The target was molybdopterin-guanine dinucleotide biosynthesis protein B from Oxalobacteraceae.

Target sequence: MTAPVLGIAGWSGSGKTALLEYVLPRLSSQGLRINVIKHTHHEPSSEDRRKDSFRLHAAGAAKVLVASSSRGREPDLDKLLRCQSATDLILVEGFKNAPIPKLEIYRPGLGEPALYPHDSHVIAVATDSPPPRIVRQRLIWLDIQKPAQVLSWIQLYIGMQMCEMQMRPVQQAVIL

Starting minibinder sequence: MDLESLKIVVKAQKEFIEEQAKVYEKMVKNGSNSKQAKIHIKALKKFIKDQKEYIEELEKIIKELEKKA

A model of the two together, with the target as the first chain:
């Protein structure tokens, strides 16, 4: 794998696409090429697929792939990742069960369970409440109501991953 | 909300920020001028600032909970 991968995970209504629409233009303005893979639970119509792709391209994505799970078959994320052309970052919206490093958007008001207690691949949580009682000391907390704060963490993540790929550091950063 | 759990989160996040501040100082001291290094240094500085502000908000919550104890 030649580019950093970061998942954006969370339940429906948590704001995954809205966060992407905020971060993509700001990352793109720094000269980063960003590919987006988006998971949907249903086979989208041609119009729906076109609308999703348009929104993310308009925000600044270099390439957008919309993958669906249907008839009990999940898309093969490993294959999709291997098919990505050379890029600076691959953002994966959805695929909350995939074993990739991910940022969880957690909104307790949705009533859905947090992912991070049972998913060690969650490395940061952006939330709209004070951190709840379940604690992992390697987990970074962010305020989703301040998306610039989330962006600064994503930018840090990219920088750490790029340095690791150019070097083989014995002392890997705590984020990873 | 559990007071002890929140204190643990704040402590862990402060420790992470301190480690990142050391990384920042080393990167600035080493004087790397690559485009990637400059981008990384800027992102690290912004992240440290943002996280200090978030920690201050969490510490205010801790103080309010301690007053009720």
């Amino acid at each position: 794998m030649t580019a950093p991968v970061l998942g954006i995970a969370g339940w429906s209504g948590s704001g995954k696409t809205a966060l992407l629409e905020y971060v993509l233009p700001r990352l793109s303005s720094q000269g980063l090429r960003i590919n987006v893979i988006k998971h949907t639970h249903h086979e989208p119509s041609s119009e729906d697929r076109r609308k999703d792709s348009f929104r993310l391209h308009a925000a600044g994505a270099a390439k957008v792939l919309v993958a669906s799970s249907s008839r009990g078959r999940e898309p093969d994320l490993d294959k999709l990742l291997r098919c990505q052309s050379a890029t600076d970052l691959i953002l994966v919206e959805g695929f909350k069960n995939a074993p990739i490093p991910k940022l969880e958007i957690y909104r307790p008001g949705l009533g859905e369970p947090a992912l991070y207690p049972h998913d060690s691949h969650v490395i940061a949580v952006a939330t709209d409440s004070p951190p709840p009682r379940i604690v992992r000391q390697r987990l970074i907390w962010l305020d989703i109501q301040k998306p610039a704060q989330v962006l600064s963490w994503i930018q840090l993540y990219i920088g750490m991953q790029m340095c690791e790929m150019q070097m083989r550091p014995v002392q890997q950063a705590v984020i990873l | 909300m559990d007071l002890e759990s929140l204190k643990i989160v704040v402590k862990a996040q402060k420790e992470f920020i301190e480690e990142q501040a050391k990384v920042y100082e080393k990167m600035v001291k080493n004087g790397s001028n690559s485009k990637q290094a400059k981008i990384h240094i800027k992102a690290l500085k912004k992240f440290i600032k943002d996280q200090k502000e978030y920690i201050e908000e969490l510490e205010k919550i801790i103080k309010e909970l301690e007053k009720k104890a």

All structures and binding effects described here were computed, and none was measured.

Consider first the binder mutations S5→T, Q13→D and H40→F, which together were predicted to worsen binding greatly. In the starting design, S5 and Q13 on helix 1 hydrogen-bonded to the backbone of the target's R133 and W141, respectively, while H40 on helix 2 lay against the target's G159, M160 and C163. The variant could not be placed reliably on the target. Aspartate may have been costly because it put a charge where a neutral amide had met the backbone, but no mutation was tested alone. The starting design remained the current lead.

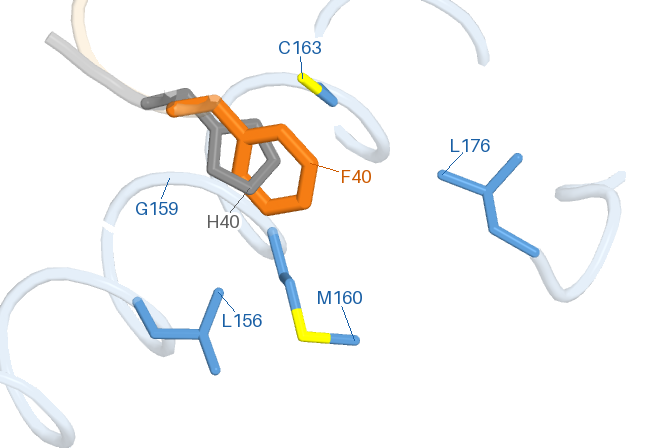
H40→F near the target's G159, M160 and C163, with the old side chain in gray, the new one in orange and target residues in blue. These views use one predicted model apiece and draw its polar contacts as dashes; the text counts only contacts that most of the models share.

When A12→N went ahead on helix 1, the current lead was outperformed in predicted binding, and the variant replaced it. Asparagine added an amide able to donate and accept hydrogen bonds, yet it only grazed the target's Q137, as alanine had. The binder's Q36 even lost its hydrogen bond to the target's Q166. The contacts at this step did not explain the gain.

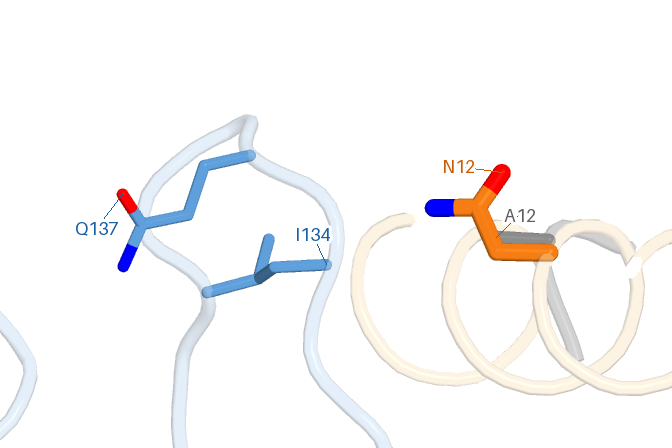
A12→N beside the target's I134 and Q137.

V23→K with H40→A, set against the current lead, gave a tie in predicted binding and was not kept. On helix 1, V23 had made no consistent contact, and lysine merely brushed the target's M160. Alanine at position 40 still met the target's G159 but no longer reached M160, while the binder's Q36 picked up the target's M162. The histidine ring therefore seemed dispensable, at least in this combination.

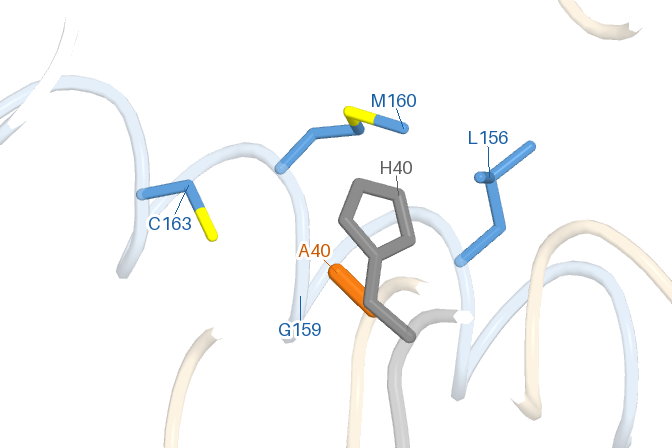
H40→A facing the target's L156, G159, M160 and C163.

The next step was F47→V, on helix 2. The predicted outcome was a large loss of affinity, and the mutation was dropped. F47 had rested against S152, W153 and L156 on a target helix, whereas the valine variant had no dependable bound pose. Here a single mutation accounted for the result. Valine is hydrophobic too, but it is short and less suited to helices, and it probably could not fill the space occupied by the ring.

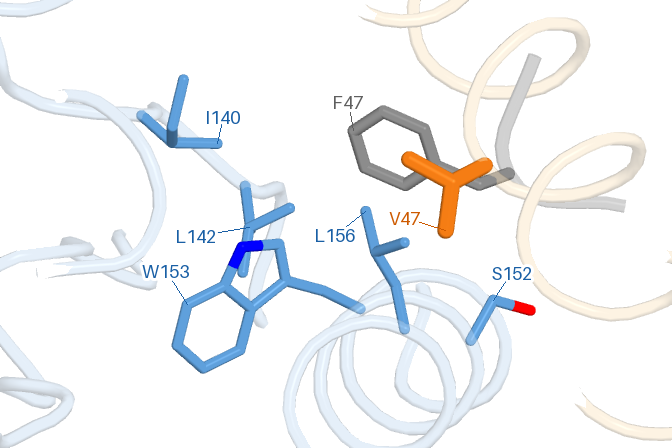
F47→V among the target's I140, L142, S152, W153 and L156.

With M1→P, I8→Q and Q13→N included, the binder was expected to outbind the current lead, and all three were carried forward. At the N-terminus, proline lay against the target's P130, as methionine had. On helix 1, position 8 moved its contact from the target's I134 to V135. The shorter N13 kept the hydrogen bond to the backbone of the target's W141 and also touched I140. Meanwhile, the binder's S5 regained its bond to the target's R133 backbone. Helix 1 may have settled better along the target's loop, though the credit could not be divided.

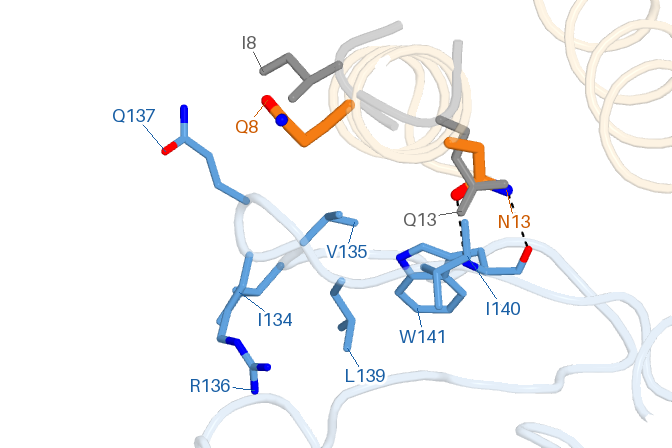
Q13→N and I8→Q alongside the target's I134, V135, I140 and W141.

Consider next L6→M, F47→W and Y54→N, which sharply weakened modelled binding and were discarded. L6 on helix 1 had touched the target's P130, and F47 had sat among the target's I140, L142, S152, W153 and L156. Farther along helix 2, Y54 had covered the target's strand from W141 to D143, along with Q149. No reliable pose emerged. Tryptophan might have crowded one site while asparagine left the other underfilled, but these effects were not separated.

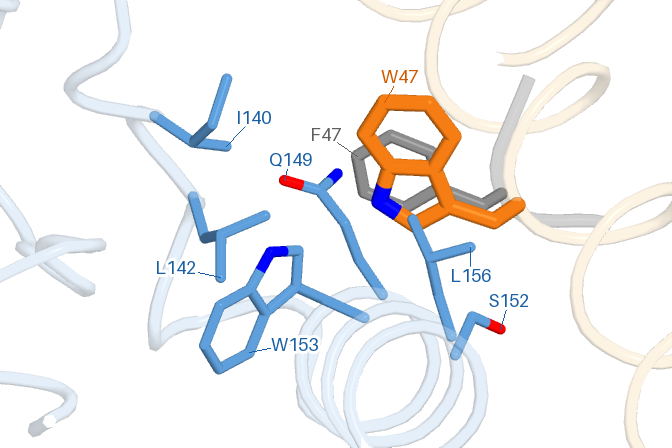
F47→W surrounded by the target's I140, L142, W153 and L156.

Once S5→F, Q8→M and V9→F were made on helix 1, the current lead was by far the better predicted binder and stayed in place. S5 had bonded to the target's R133 backbone, Q8 had touched the target's V135, and V9 had nestled against the target's P131, V135 and W141. The variant's position on the target was uncertain. Two aromatic rings replacing small side chains a turn apart plausibly left too little room for the target's loop.

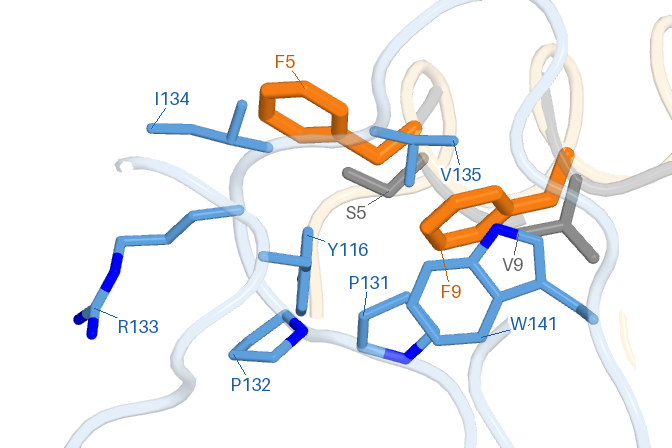
V9→F and S5→F near the target's P131, R133, V135 and W141, with the variant laid onto the earlier design's pose.

Q8→D, F47→M and E57→L versus the current lead gave a large predicted advantage to the lead, so none was retained. Aspartate lost the contact with the target's V135. Methionine preserved much of the phenylalanine's packing but missed the target's L142. Leucine on helix 2 removed a negative charge near the target's D143, which could have eased repulsion, but it also gave up the salt bridge to the target's K146. Any of these losses might have contributed.

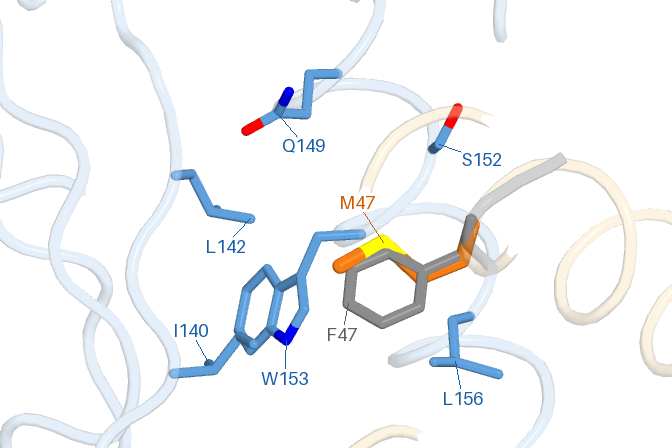
F47→M near the target's I140, L142, S152, W153 and L156.

The following step combined A43→Q and K46→I on helix 2. The predicted outcome was essentially unchanged affinity, and the current lead stood. Glutamine leaned on the target's Q155, as alanine had, while isoleucine made only a glancing contact with the target's S152, where lysine had packed. The binder's D50 also lost touch with the target's Q149. This polar edge of the interface appeared to tolerate quite different side chains.

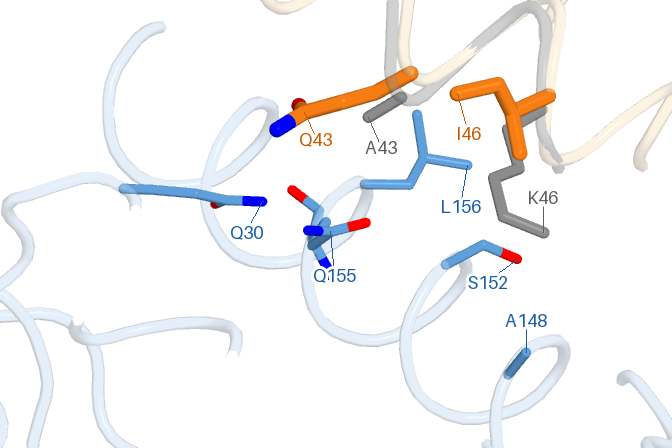
A43→Q and K46→I opposite the target's S152 and Q155.

As long as Q20→L and Y54→L were included, the binder was predicted to fall far short of the current lead, and both were set aside. Q20 on helix 1 had contacted the target's L156, and Y54 had spread over the target's W141, L142, D143 and Q149. The model found no convincing pose for the variant. Leucine looked chemically reasonable at position 20, whereas at 54 it lacked both tyrosine's flat ring and its hydroxyl. That made Y54→L the likelier cause, without proving it.

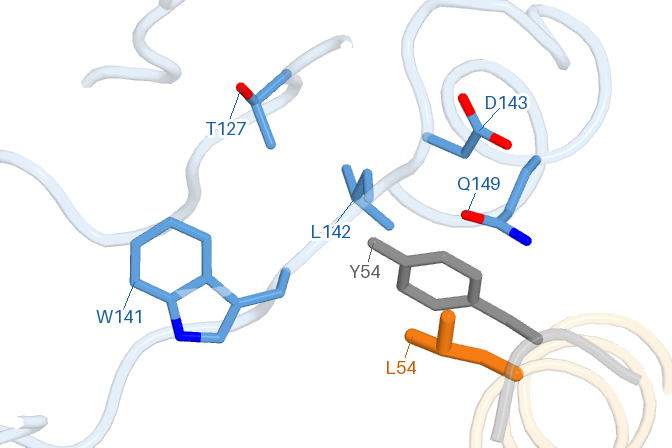
Y54→L beside the target's W141, L142, D143 and Q149.

Consider S5→A, which left predicted binding about the same and was not adopted. Alanine gave up the hydrogen bond to the backbone of the target's R133 but packed against that residue instead. The binder's Q36 also gained contact with the target's M162. This single mutation suggested that the serine hydroxyl was optional, and that a small side chain was enough here.

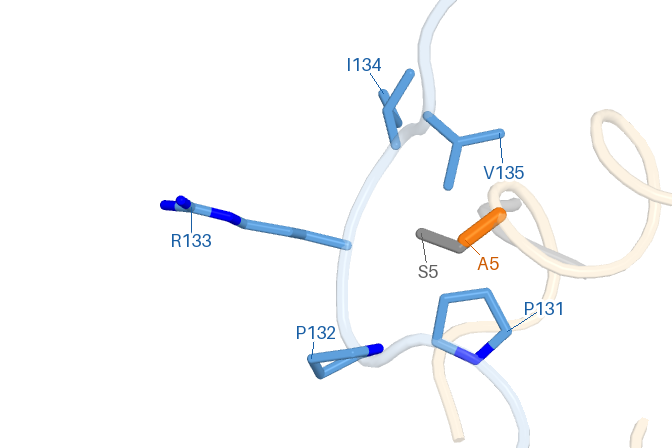
S5→A next to the target's P131, P132 and R133.

When N13→L and Y54→F went ahead, the current lead remained much the stronger binder in the model and was kept. N13 had touched the target's I140 and W141 and bonded to the W141 backbone, which a leucine side chain cannot do. Phenylalanine preserved the ring that had covered the target's strand but removed its hydroxyl. The variant had no trustworthy pose. Losing polar groups on both sides of the target's W141 may have been responsible, although either mutation might have sufficed.

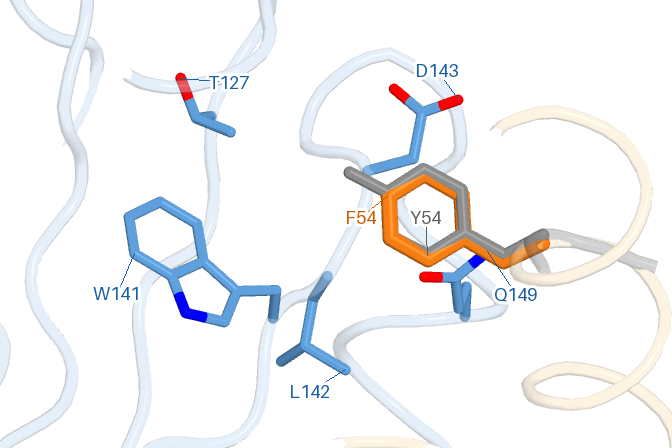
Y54→F near the target's W141, L142, D143 and Q149, with the variant laid onto the earlier design's pose.

I39→L with Q51→S, both on helix 2, set against the current lead, gave the predicted advantage to the variant, which became the new lead. Leucine packed against the target's Q30, which isoleucine had scarcely reached. Serine traded glutamine's hydrogen bond to the target's W141 backbone for one to the target's Q149. On helix 1, F16 and V23 gained contacts with the target's W153 and M160, respectively, while V9 lost the target's P131. A better seating against the target helix was a possible explanation, with neither mutation isolated.

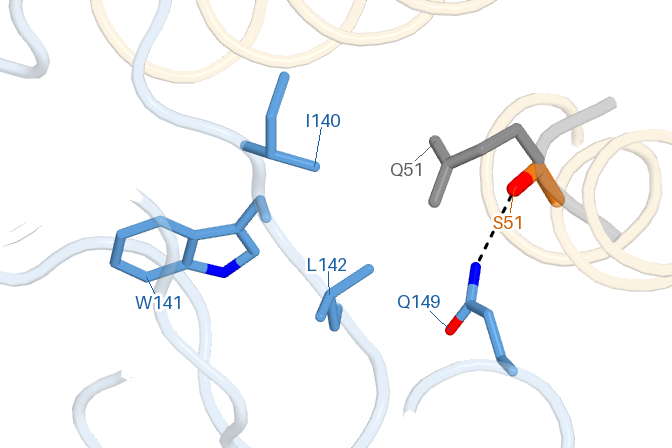
Q51→S near the target's W141, L142 and Q149.

Another step paired L6→D with N12→Y on helix 1. The predicted outcome was a steep drop in affinity, and neither was kept. In the current lead, N12 by now hydrogen-bonded to the backbone of the target's R136, R138 and L139. Tyrosine lost those bonds and merely rested on R138, while aspartate abandoned leucine's contact with the target's P131. The binder's Q8 and V9 also lost the target's V135, and a new salt bridge from binder E15 to target R138 did not make up the difference. A compact amide apparently suited this loop better than a long aromatic group, though L6→D could have shared the blame.

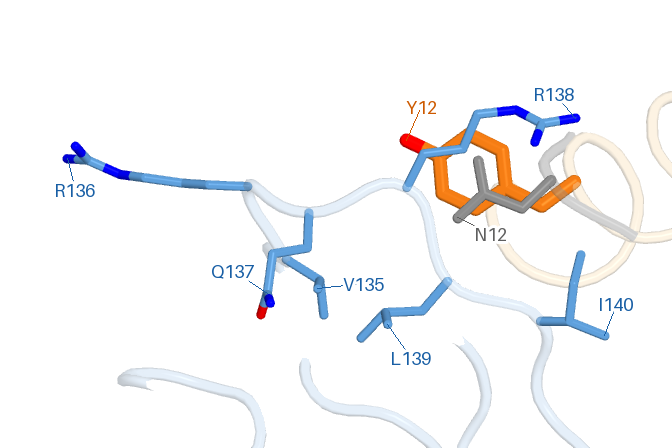
N12→Y along the target's R136, Q137, R138 and L139.

With S5→A, V9→A and K35→H included, the binder was expected to track the current lead closely, and the lead was retained. A5 touched the target's P131 and R133 without serine's hydrogen bond. A9 kept the target's W141 and exchanged V135 for P131. On helix 2, histidine only skimmed the target's Q30, as lysine had. Small side chains again seemed sufficient against the target's loop.

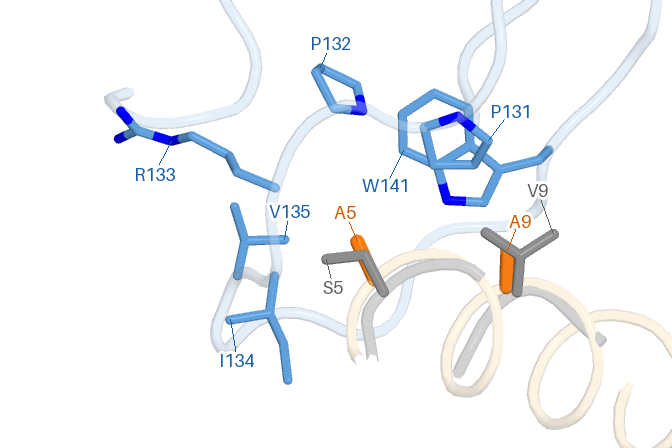
S5→A and V9→A against the target's P131, R133, V135 and W141.

The best design overall carried M1→P, I8→Q, A12→N, Q13→N, I39→L and Q51→S. It had a confidently modelled interface and was predicted to bind far better than the starting design.

Final sequence: PDLESLKQVVKNNKEFIEEQAKVYEKMVKNGSNSKQAKLHIKALKKFIKDSKEYIEELEKIIKELEKKA

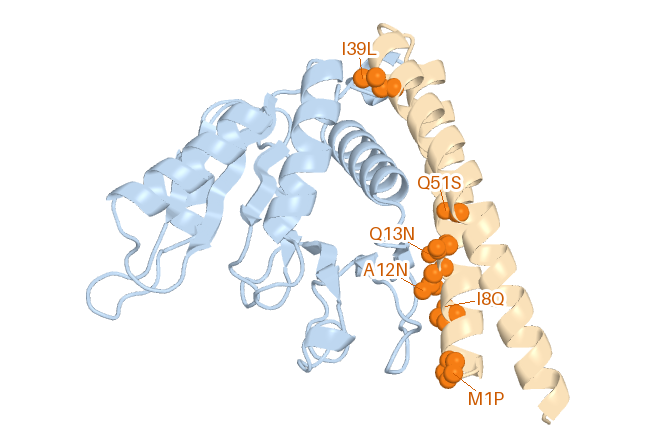
The whole final complex, with the target in pale blue, the binder in pale orange and the side chains that differ from the start as orange spheres.

The predictions favored a hydrophobic center, with binder F16 and F47 against the target's W153 and L156. F47 had the most direct support, since valine alone caused a large predicted loss. Binder Y54 covered the target's W141 and D143, and every variant replacing it fared much worse, though always alongside other mutations. Polar side chains flanked this center: binder N12 bonded to the target's loop backbone, N13 to the target's W141 backbone, and S51 to the target's Q149. Binder L39 added packing against the target's Q30.

Against the target's loop, the predictions favored small side chains at binder positions 5 and 9, while positions 23, 35, 40, 43 and 46 tolerated some change. They argued against shrinking F47 and, less directly, against bulky rings at 5, 9 or 12, aspartate at 6, 8 or 13, and loss of the amide at 13 or the tyrosine at 54.